# Reading an Interface: A Minibinder on a Nudix Hydrolase Domain

## The two chains and the site

Target, a Nudix hydrolase domain-containing protein from *Thermosyntropha lipolytica*: MLQEKRVVTCFLESGGEILILRRSEQVGSYQGKWAGVSGYIDDTADKQALVEIEEETGLCGEDLRLIKRGKPLATEDEKLNVKWVVHPYLFHIKDRDKIKIDWEHKETKWIDPKEIDNYQTVPMLKETLARVYKS

Starting design, a 70-residue minibinder: NLIDEMIAVMERILREAEAKDDESEQHANMIRLIRDFLENLREMRSRAVTDPEELRQAYRRTRKIINDVQ

Predicted complex (target, then binder):
Amino acid sequence: MLQEKRVVTCFLESGGEILILRRSEQVGSYQGKWAGVSGYIDDTADKQALVEIEEETGLCGEDLRLIKRGKPLATEDEKLNVKWVVHPYLFHIKDRDKIKIDWEHKETKWIDPKEIDNYQTVPMLKETLARVYKS
Amino acid sequence: NLIDEMIAVMERILREAEAKDDESEQHANMIRLIRDFLENLREMRSRAVTDPEELRQAYRRTRKIINDVQ
Repeated sequence: MLQEKRVVTCFLESGGEILILRRSEQVGSYQGKWAGVSGYIDDTADKQALVEIEEETGLCGEDLRLIKRGKPLATEDEKLNVKWVVHPYLFHIKDRDKIKIDWEHKETKWIDPKEIDNYQTVPMLKETLARVYKS
Repeated sequence: NLIDEMIAVMERILREAEAKDDESEQHANMIRLIRDFLENLREMRSRAVTDPEELRQAYRRTRKIINDVQ
């Protein structure tokens, strides 16, 4: 009954902090919730991770270093009738000032990963982070 | 052309969404997003937009809505 949807979620790390992005009212779900860089997988998760990072932050491959590709996890949302299969990634970036968000997000914040519980996030964001980041 | 195709797809999706018996807040939000985007696409058509970046962003948003409603 649930529609299975494959997505990437990418965490960008700089100086021991990670980037979280607050979803705008222009997105189809979880408006106003905090998330990583995310999007539907078209071809492969690896390709989509880079696509979503460029689209949502303006950073391209030379700005990024892949640190970890995490084991996918599933999370269900009965109200949306969806089973999310999330492919987690962690990338290091050197230059925070290059980030430019688009219509999909209202704002961004660099946080200590330990503080993720302080934010109203999309489902299972903390668990997704744990797949690629050990504190 | 690409804009006409995106408009046709959004019009079909909107008709299907409006016909669905669903009173949830998320469904109403989806209908609003589709209507707003369709209006934007029609405006782009009236301007005869050829800028590759504008077209790419419109296509990206079209794809996201298709995936959201599946």

Nudix hydrolases typically cleave nucleoside diphosphates linked to other groups. Everything below, structures and changes in binding alike, is computed; nothing has been measured at the bench.

The binder meets the target through its helices 2 and 3. In helix 2, Gln26 reaches the target's Leu80 and the backbone of Lys79, Met30 rests against Gly28, and Leu33 covers Gln26 and Val27 of a target loop. Helix 3 is more polar. Its Arg60 forms salt bridges with the target's Glu52, Glu55, Glu56 and Glu104, Lys64 pairs with Glu104, and Gln57 hydrogen-bonds to Glu55. Arg61 touches Gln26 and Trp103, while Arg63 pairs with Asp42. Near the helix's end, Asn67 and Asp68 meet Lys5 and Tyr40.

## Leu33, Arg61 and Arg63: the Gln26 loop, Trp103 and Asp42

What do L33E, in helix 2, and R61K, in helix 3, do together? The pair is predicted to be strongly deleterious, so the starting design remains the best design so far. Leu33 had covered the target's Gln26 and Val27, and Arg61 had hydrogen-bonded to Gln26 and lain against Trp103. The model places neither new side chain reliably. A charged glutamate probably suits Val27 less well than leucine does, but the two edits can't be separated.

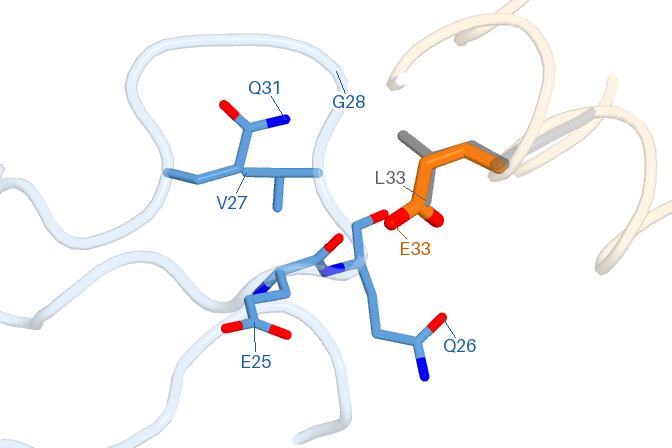
L33E laid onto the earlier design's pose, with the old side chain gray, the new one orange and target residues Glu25, Gln26, Val27, Gly28 and Gln31 blue. These views use one predicted model apiece and draw its polar contacts as dashes; a bond that most other predictions lack is treated as absent in the text.

What does R63Y do, alone in helix 3? This candidate is a far poorer predicted binder, and it is not carried forward. Arg63 had formed a salt bridge with the target's Asp42; the position of Tyr63 is uncertain. Tyrosine is aromatic but neutral, so the likely cost is the lost positive charge opposite an acid.

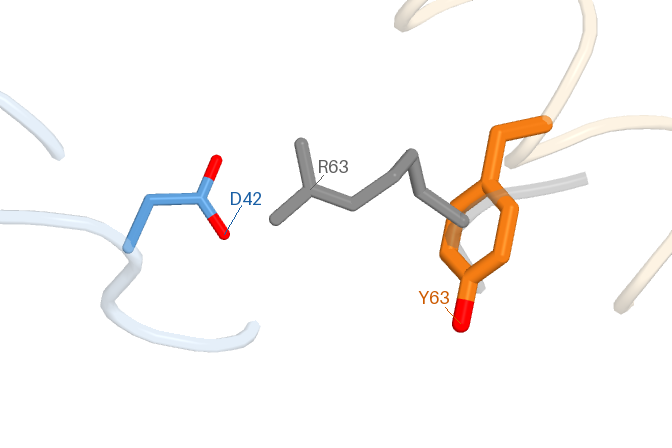
Close-up of R63Y with the target's Asp42.

And R63N, a small polar side chain at the same place? It too is predicted to be strongly deleterious, and the best design so far stands. The salt bridge to Asp42 is again what the arginine had offered, and Asn63 has no dependable modelled position. Asparagine is polar yet uncharged, which fits the same inference about charge.

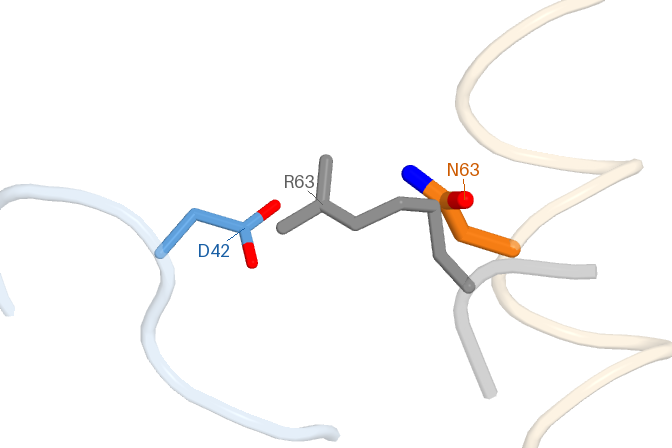
Close-up of R63N with the target's Asp42.

What does R61H do by itself? It is a poorer predicted binder, by a plain margin, and is set aside. His61 still lies against the target's Trp103 and gains contact with Glu104, including a hydrogen bond, but the hydrogen bond from Arg61 to Gln26 is gone. Elsewhere, the binder's Phe37 now meets Trp103, while Met30 loses Gly28. One possible reason is that histidine, mostly neutral, gives up arginine's full positive charge beside an acidic patch.

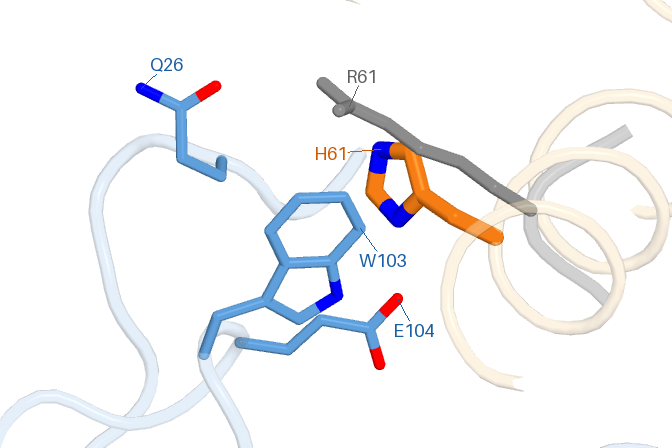
Close-up of R61H with target residues Gln26, Trp103 and Glu104.

How does R63Q fare when joined by Q70F, in the loop after helix 3? The combination is predicted to be strongly deleterious, leaving the best design so far unchanged. Arg63 had its salt bridge with Asp42, whereas Gln70 had only slight contact with the target's Gln3 and Lys5. Neither replacement is placed with confidence. Glutamine's missing charge may matter here; the share due to Phe70 is unknown.

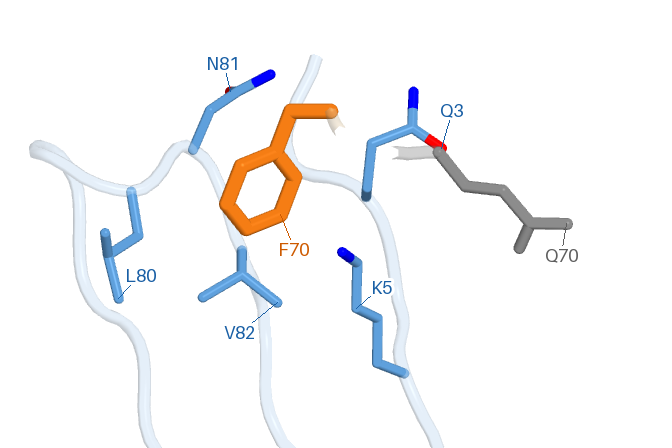
Q70F laid onto the earlier design's pose, with target residues Gln3, Lys5, Leu80, Asn81 and Val82.

## Helix 3 along Tyr40 and Asp42, with Leu33 revisited

What do S46A, in helix 2, and N67H, near the end of helix 3, do together? This candidate is a better predicted binder and becomes the best design so far. Position 46 has no lasting target contact before or after. His67 keeps what Asn67 had, a hydrogen bond from its own backbone to the target's Lys5 and contact with Tyr40, and adds a hydrogen bond to Asp42. Lys64 also gains a salt bridge with Glu52. Histidine's larger, polar ring may account for the added contact, though the edits were not tested apart.

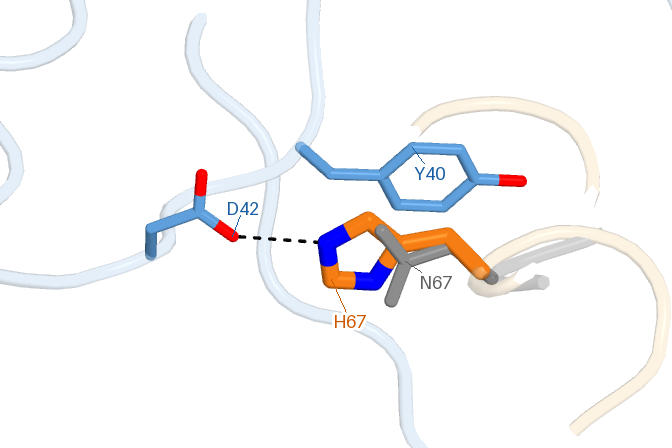
Close-up of N67H with target residues Tyr40 and Asp42.

What happens when L33H and R63T are made in this new background? The pair is predicted to be strongly deleterious, and both edits are dropped. Leu33 had rested on the target's Gln26, and Arg63 had paired with Asp42; the new side chains can't be located with any certainty. Threonine can't replace arginine's charge, which is a plausible part of the loss, but what His33 adds to it remains open.

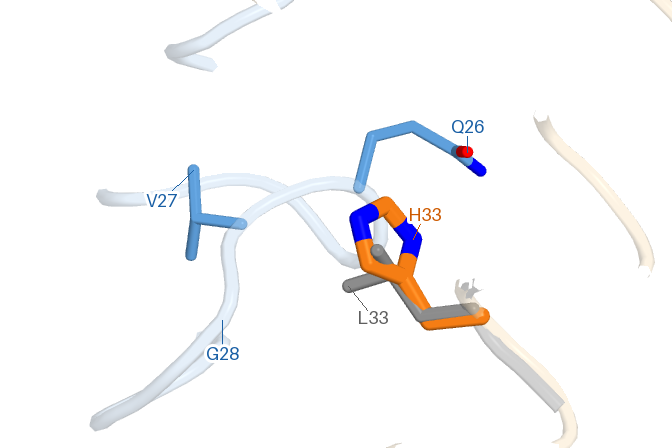
L33H laid onto the earlier design's pose, with target residues Gln26, Val27 and Gly28.

What of Q57H and D68Y, both in helix 3? Together they make a far poorer predicted binder, so the best design so far is kept. Gln57 had only light contact with the target's Glu55, Asp102 and Trp103. Asp68 had more to lose: a backbone hydrogen bond to Lys5 and a side-chain one to Tyr40. Neither new residue has a trustworthy pose. Tyrosine is much bulkier than aspartate and may not fit in its place, but the pairing hides each edit's share.

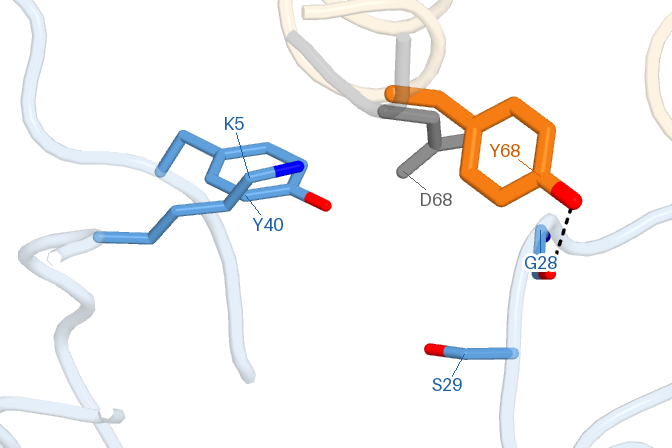
Close-up of D68Y with target residues Lys5, Gly28, Ser29 and Tyr40.

What do L33M and R63Y do as a pair? They are predicted to be strongly deleterious and go no further. Met33 touches the target's Gln26 and Val27, and Tyr63 now hydrogen-bonds to Asp42 and rests against it. Arg61 gains contact with Gln26, and Lys64 a salt bridge with Glu56, while Met30 loses Gly28 and His67 loses its hydrogen bond to Asp42. Even a well-placed tyrosine lacks arginine's charge, which may explain much of the drop. As R63Y had already failed alone in the earlier background, little can be read about Met33.

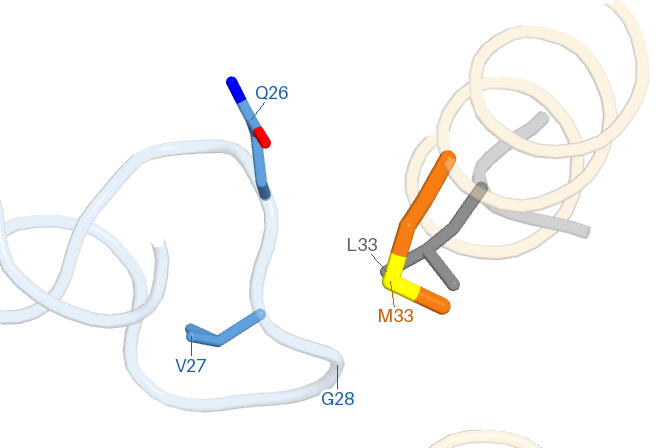
Close-up of L33M with target residues Gln26, Val27 and Gly28.

What does H67D do, with nothing else altered? It is a far poorer predicted binder, and His67 stays. His67 had touched Tyr40 and hydrogen-bonded to Asp42, with its backbone bonded to Lys5; Asp67 has no reliable position. The simplest inference is repulsion, since the edit brings a negative charge towards the target's own aspartate.

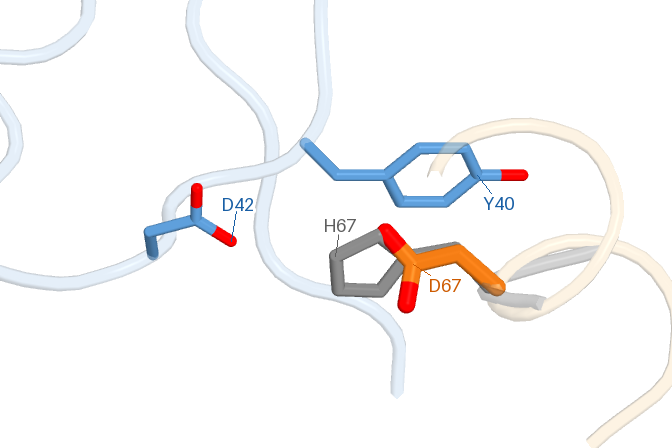
Close-up of H67D with target residues Tyr40 and Asp42.

What do K64R and D68E do, two edits that each preserve charge? The pair is predicted to be strongly deleterious and is not kept. Lys64 had formed salt bridges with the target's Glu52 and Glu104; Arg64 merely grazes Tyr40. Glu68 retains the backbone hydrogen bond to Lys5 but exchanges its side-chain hydrogen bond to Tyr40 for simple contact. Arg63 gains a hydrogen bond to Tyr40's backbone. Glutamate's extra length may spoil the fit at 68, though neither edit was isolated.

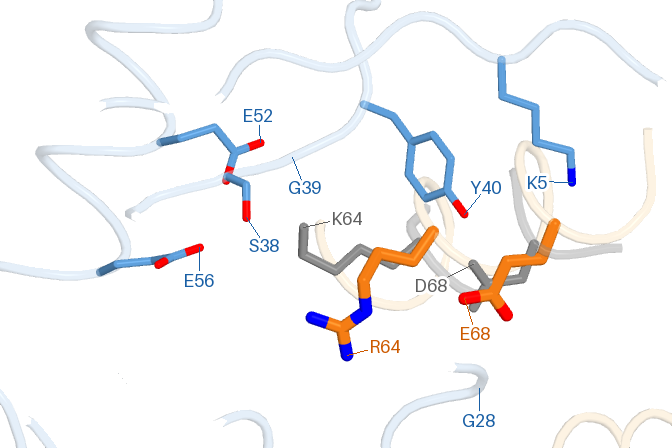
Close-up of K64R and D68E with target residues Lys5, Gly28, Ser38, Gly39, Tyr40, Glu52 and Glu56.

## Helix 2 by Gly28 and Leu80, helix 3 by Asp42

What do Q26E and M30N do, both in helix 2? This candidate is a far poorer predicted binder, and the best design so far holds. Glu26 still lies on the target's Leu80, as Gln26 did. Met30 had rested against Gly28, but Asn30 makes no lasting contact. Swapping an oily side chain for a short polar one probably costs packing, although the part played by Glu26 can't be excluded.

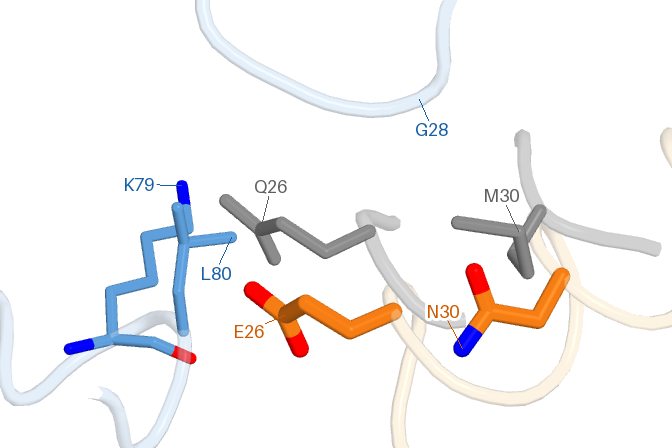
Close-up of Q26E and M30N with target residues Gly28, Lys79 and Leu80.

What do R63F and H67Q do together in helix 3? They are predicted to be deleterious, plainly though not drastically, and neither is retained. Phe63 lies against the target's Tyr40 and Asp42 but has no salt bridge. Gln67 keeps its backbone bond to Lys5 and its contact with Tyr40, losing the hydrogen bond to Asp42. Arg60 also loses its salt bridges with Glu56 and Glu104, Lys64 trades Glu52 for Glu55, and Asp68 now touches Tyr40. Phenylalanine's lack of charge is again a likely factor, with the caveat that two edits changed at once.

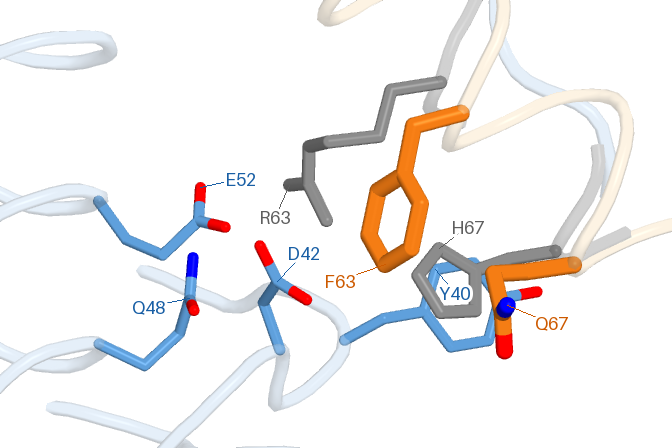
Close-up of H67Q and R63F with target residues Tyr40, Asp42, Gln48 and Glu52.

What does N29H do, alone in helix 2? It is a better predicted binder and is carried forward as the best design so far. Asn29 had no lasting target contact. His29's side chain hydrogen-bonds to the backbone of the target's Glu25 and Val27, and it both hydrogen-bonds to Gln31 and rests against it. A larger ring that is still polar plausibly reaches this loop where asparagine does not.

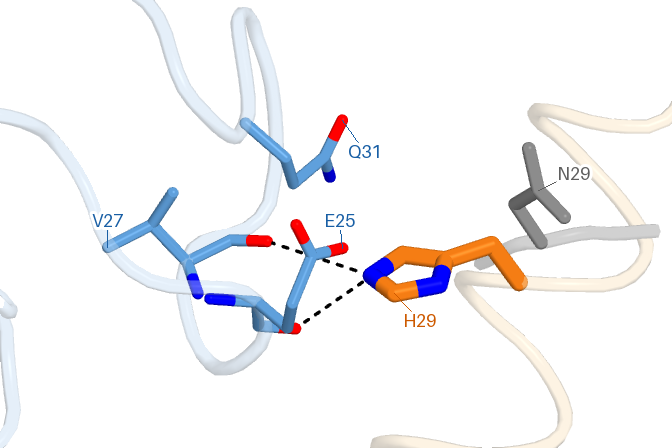
Close-up of N29H with target residues Glu25, Val27 and Gln31.

What do Q26H and M30L do together on helix 2? The pair is predicted to be beneficial, and both edits join the best design so far. His26 keeps contact with the target's Leu80 but gives up Gln26's hydrogen bond to the backbone of Gly28. Leu30 covers Gly28 just as Met30 did, and Gln70 gains a backbone hydrogen bond to Lys5. Leucine preserves the oily contact, which may help, but the contacts don't show which edit brings the gain.

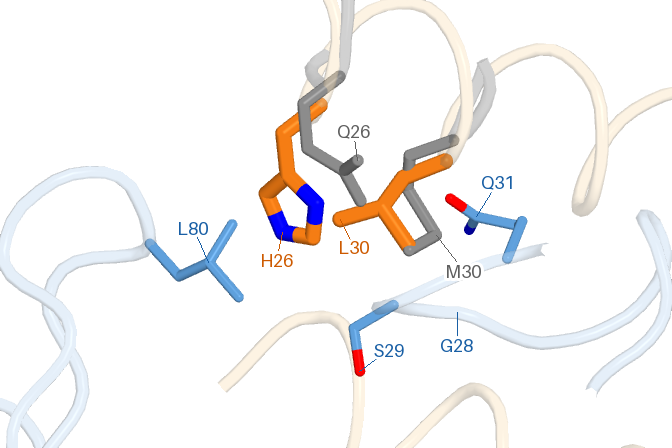
Close-up of Q26H and M30L with target residues Gly28, Ser29, Gln31 and Leu80.

## Helix 3 against the acidic patch

What do Q57K and K64D do as a pair? They are predicted to be neutral, so the best design so far is left as it was. Lys57 loses the hydrogen bond to the target's Glu55, and Asp64 replaces salt bridges to Glu52 and Glu104 with a like charge near Glu104. Arg63 also loses its contact with Asp42 and its salt bridge to Glu52, while Arg61 gains a hydrogen bond to the backbone of Gln26. These losses would suggest a poorer binder; the contacts do not explain the even result.

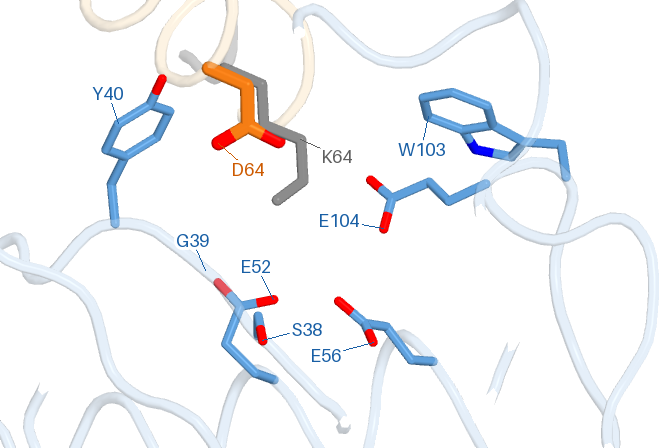
Close-up of K64D with target residues Ser38, Gly39, Tyr40, Glu52, Glu56, Trp103 and Glu104.

## The finished complex

The overall best carries Q26H, N29H, M30L, S46A and N67H, and is a far better predicted binder than the starting design.

Final design: NLIDEMIAVMERILREAEAKDDESEHHAHLIRLIRDFLENLREMRARAVTDPEELRQAYRRTRKIIHDVQ

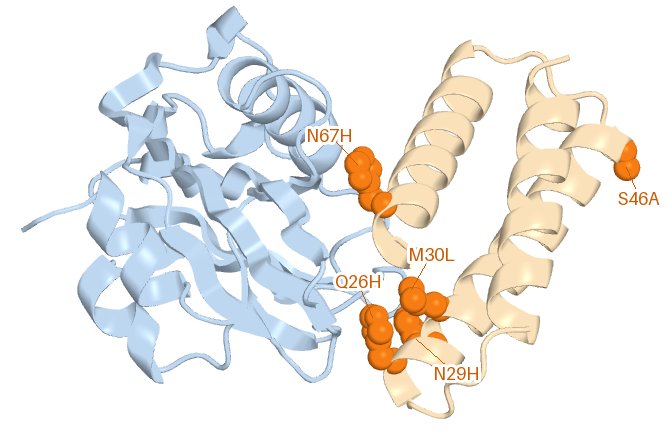
The whole final complex, target pale blue and binder pale orange, with the side chains that differ from the start shown as orange spheres.

## What this target wants from a binder

The predictions favor a positively charged helix 3. Arg63, opposite Asp42, is the clearest case: tyrosine and asparagine fail there alone, and every other neutral replacement fails in company. Arg61 is preferred to histidine. Arg60, never edited, bridges four target glutamates in the final model and is sensibly kept. Positions 57 and 64 are less clear, since Q57K with K64D is neutral while K64R fails beside D68E.

At 67, the predictions favor a polar ring that can meet both Tyr40 and Asp42, and warn against a negative charge. At 68, aspartate is the safer choice, though both alternatives came with partners. Backbone hydrogen bonds to Lys5 can outlast a change of side chain, so keeping one does not show that a new residue fits.

On helix 2, histidine at 29 is favored for the loop from Glu25 to Gln31. An oily residue at 30 suits Gly28, and histidine at 26 works alongside leucine there; glutamate at 26 with asparagine at 30 is best avoided. Leucine at 33 is worth keeping, but only provisionally, because its replacements were never tested alone.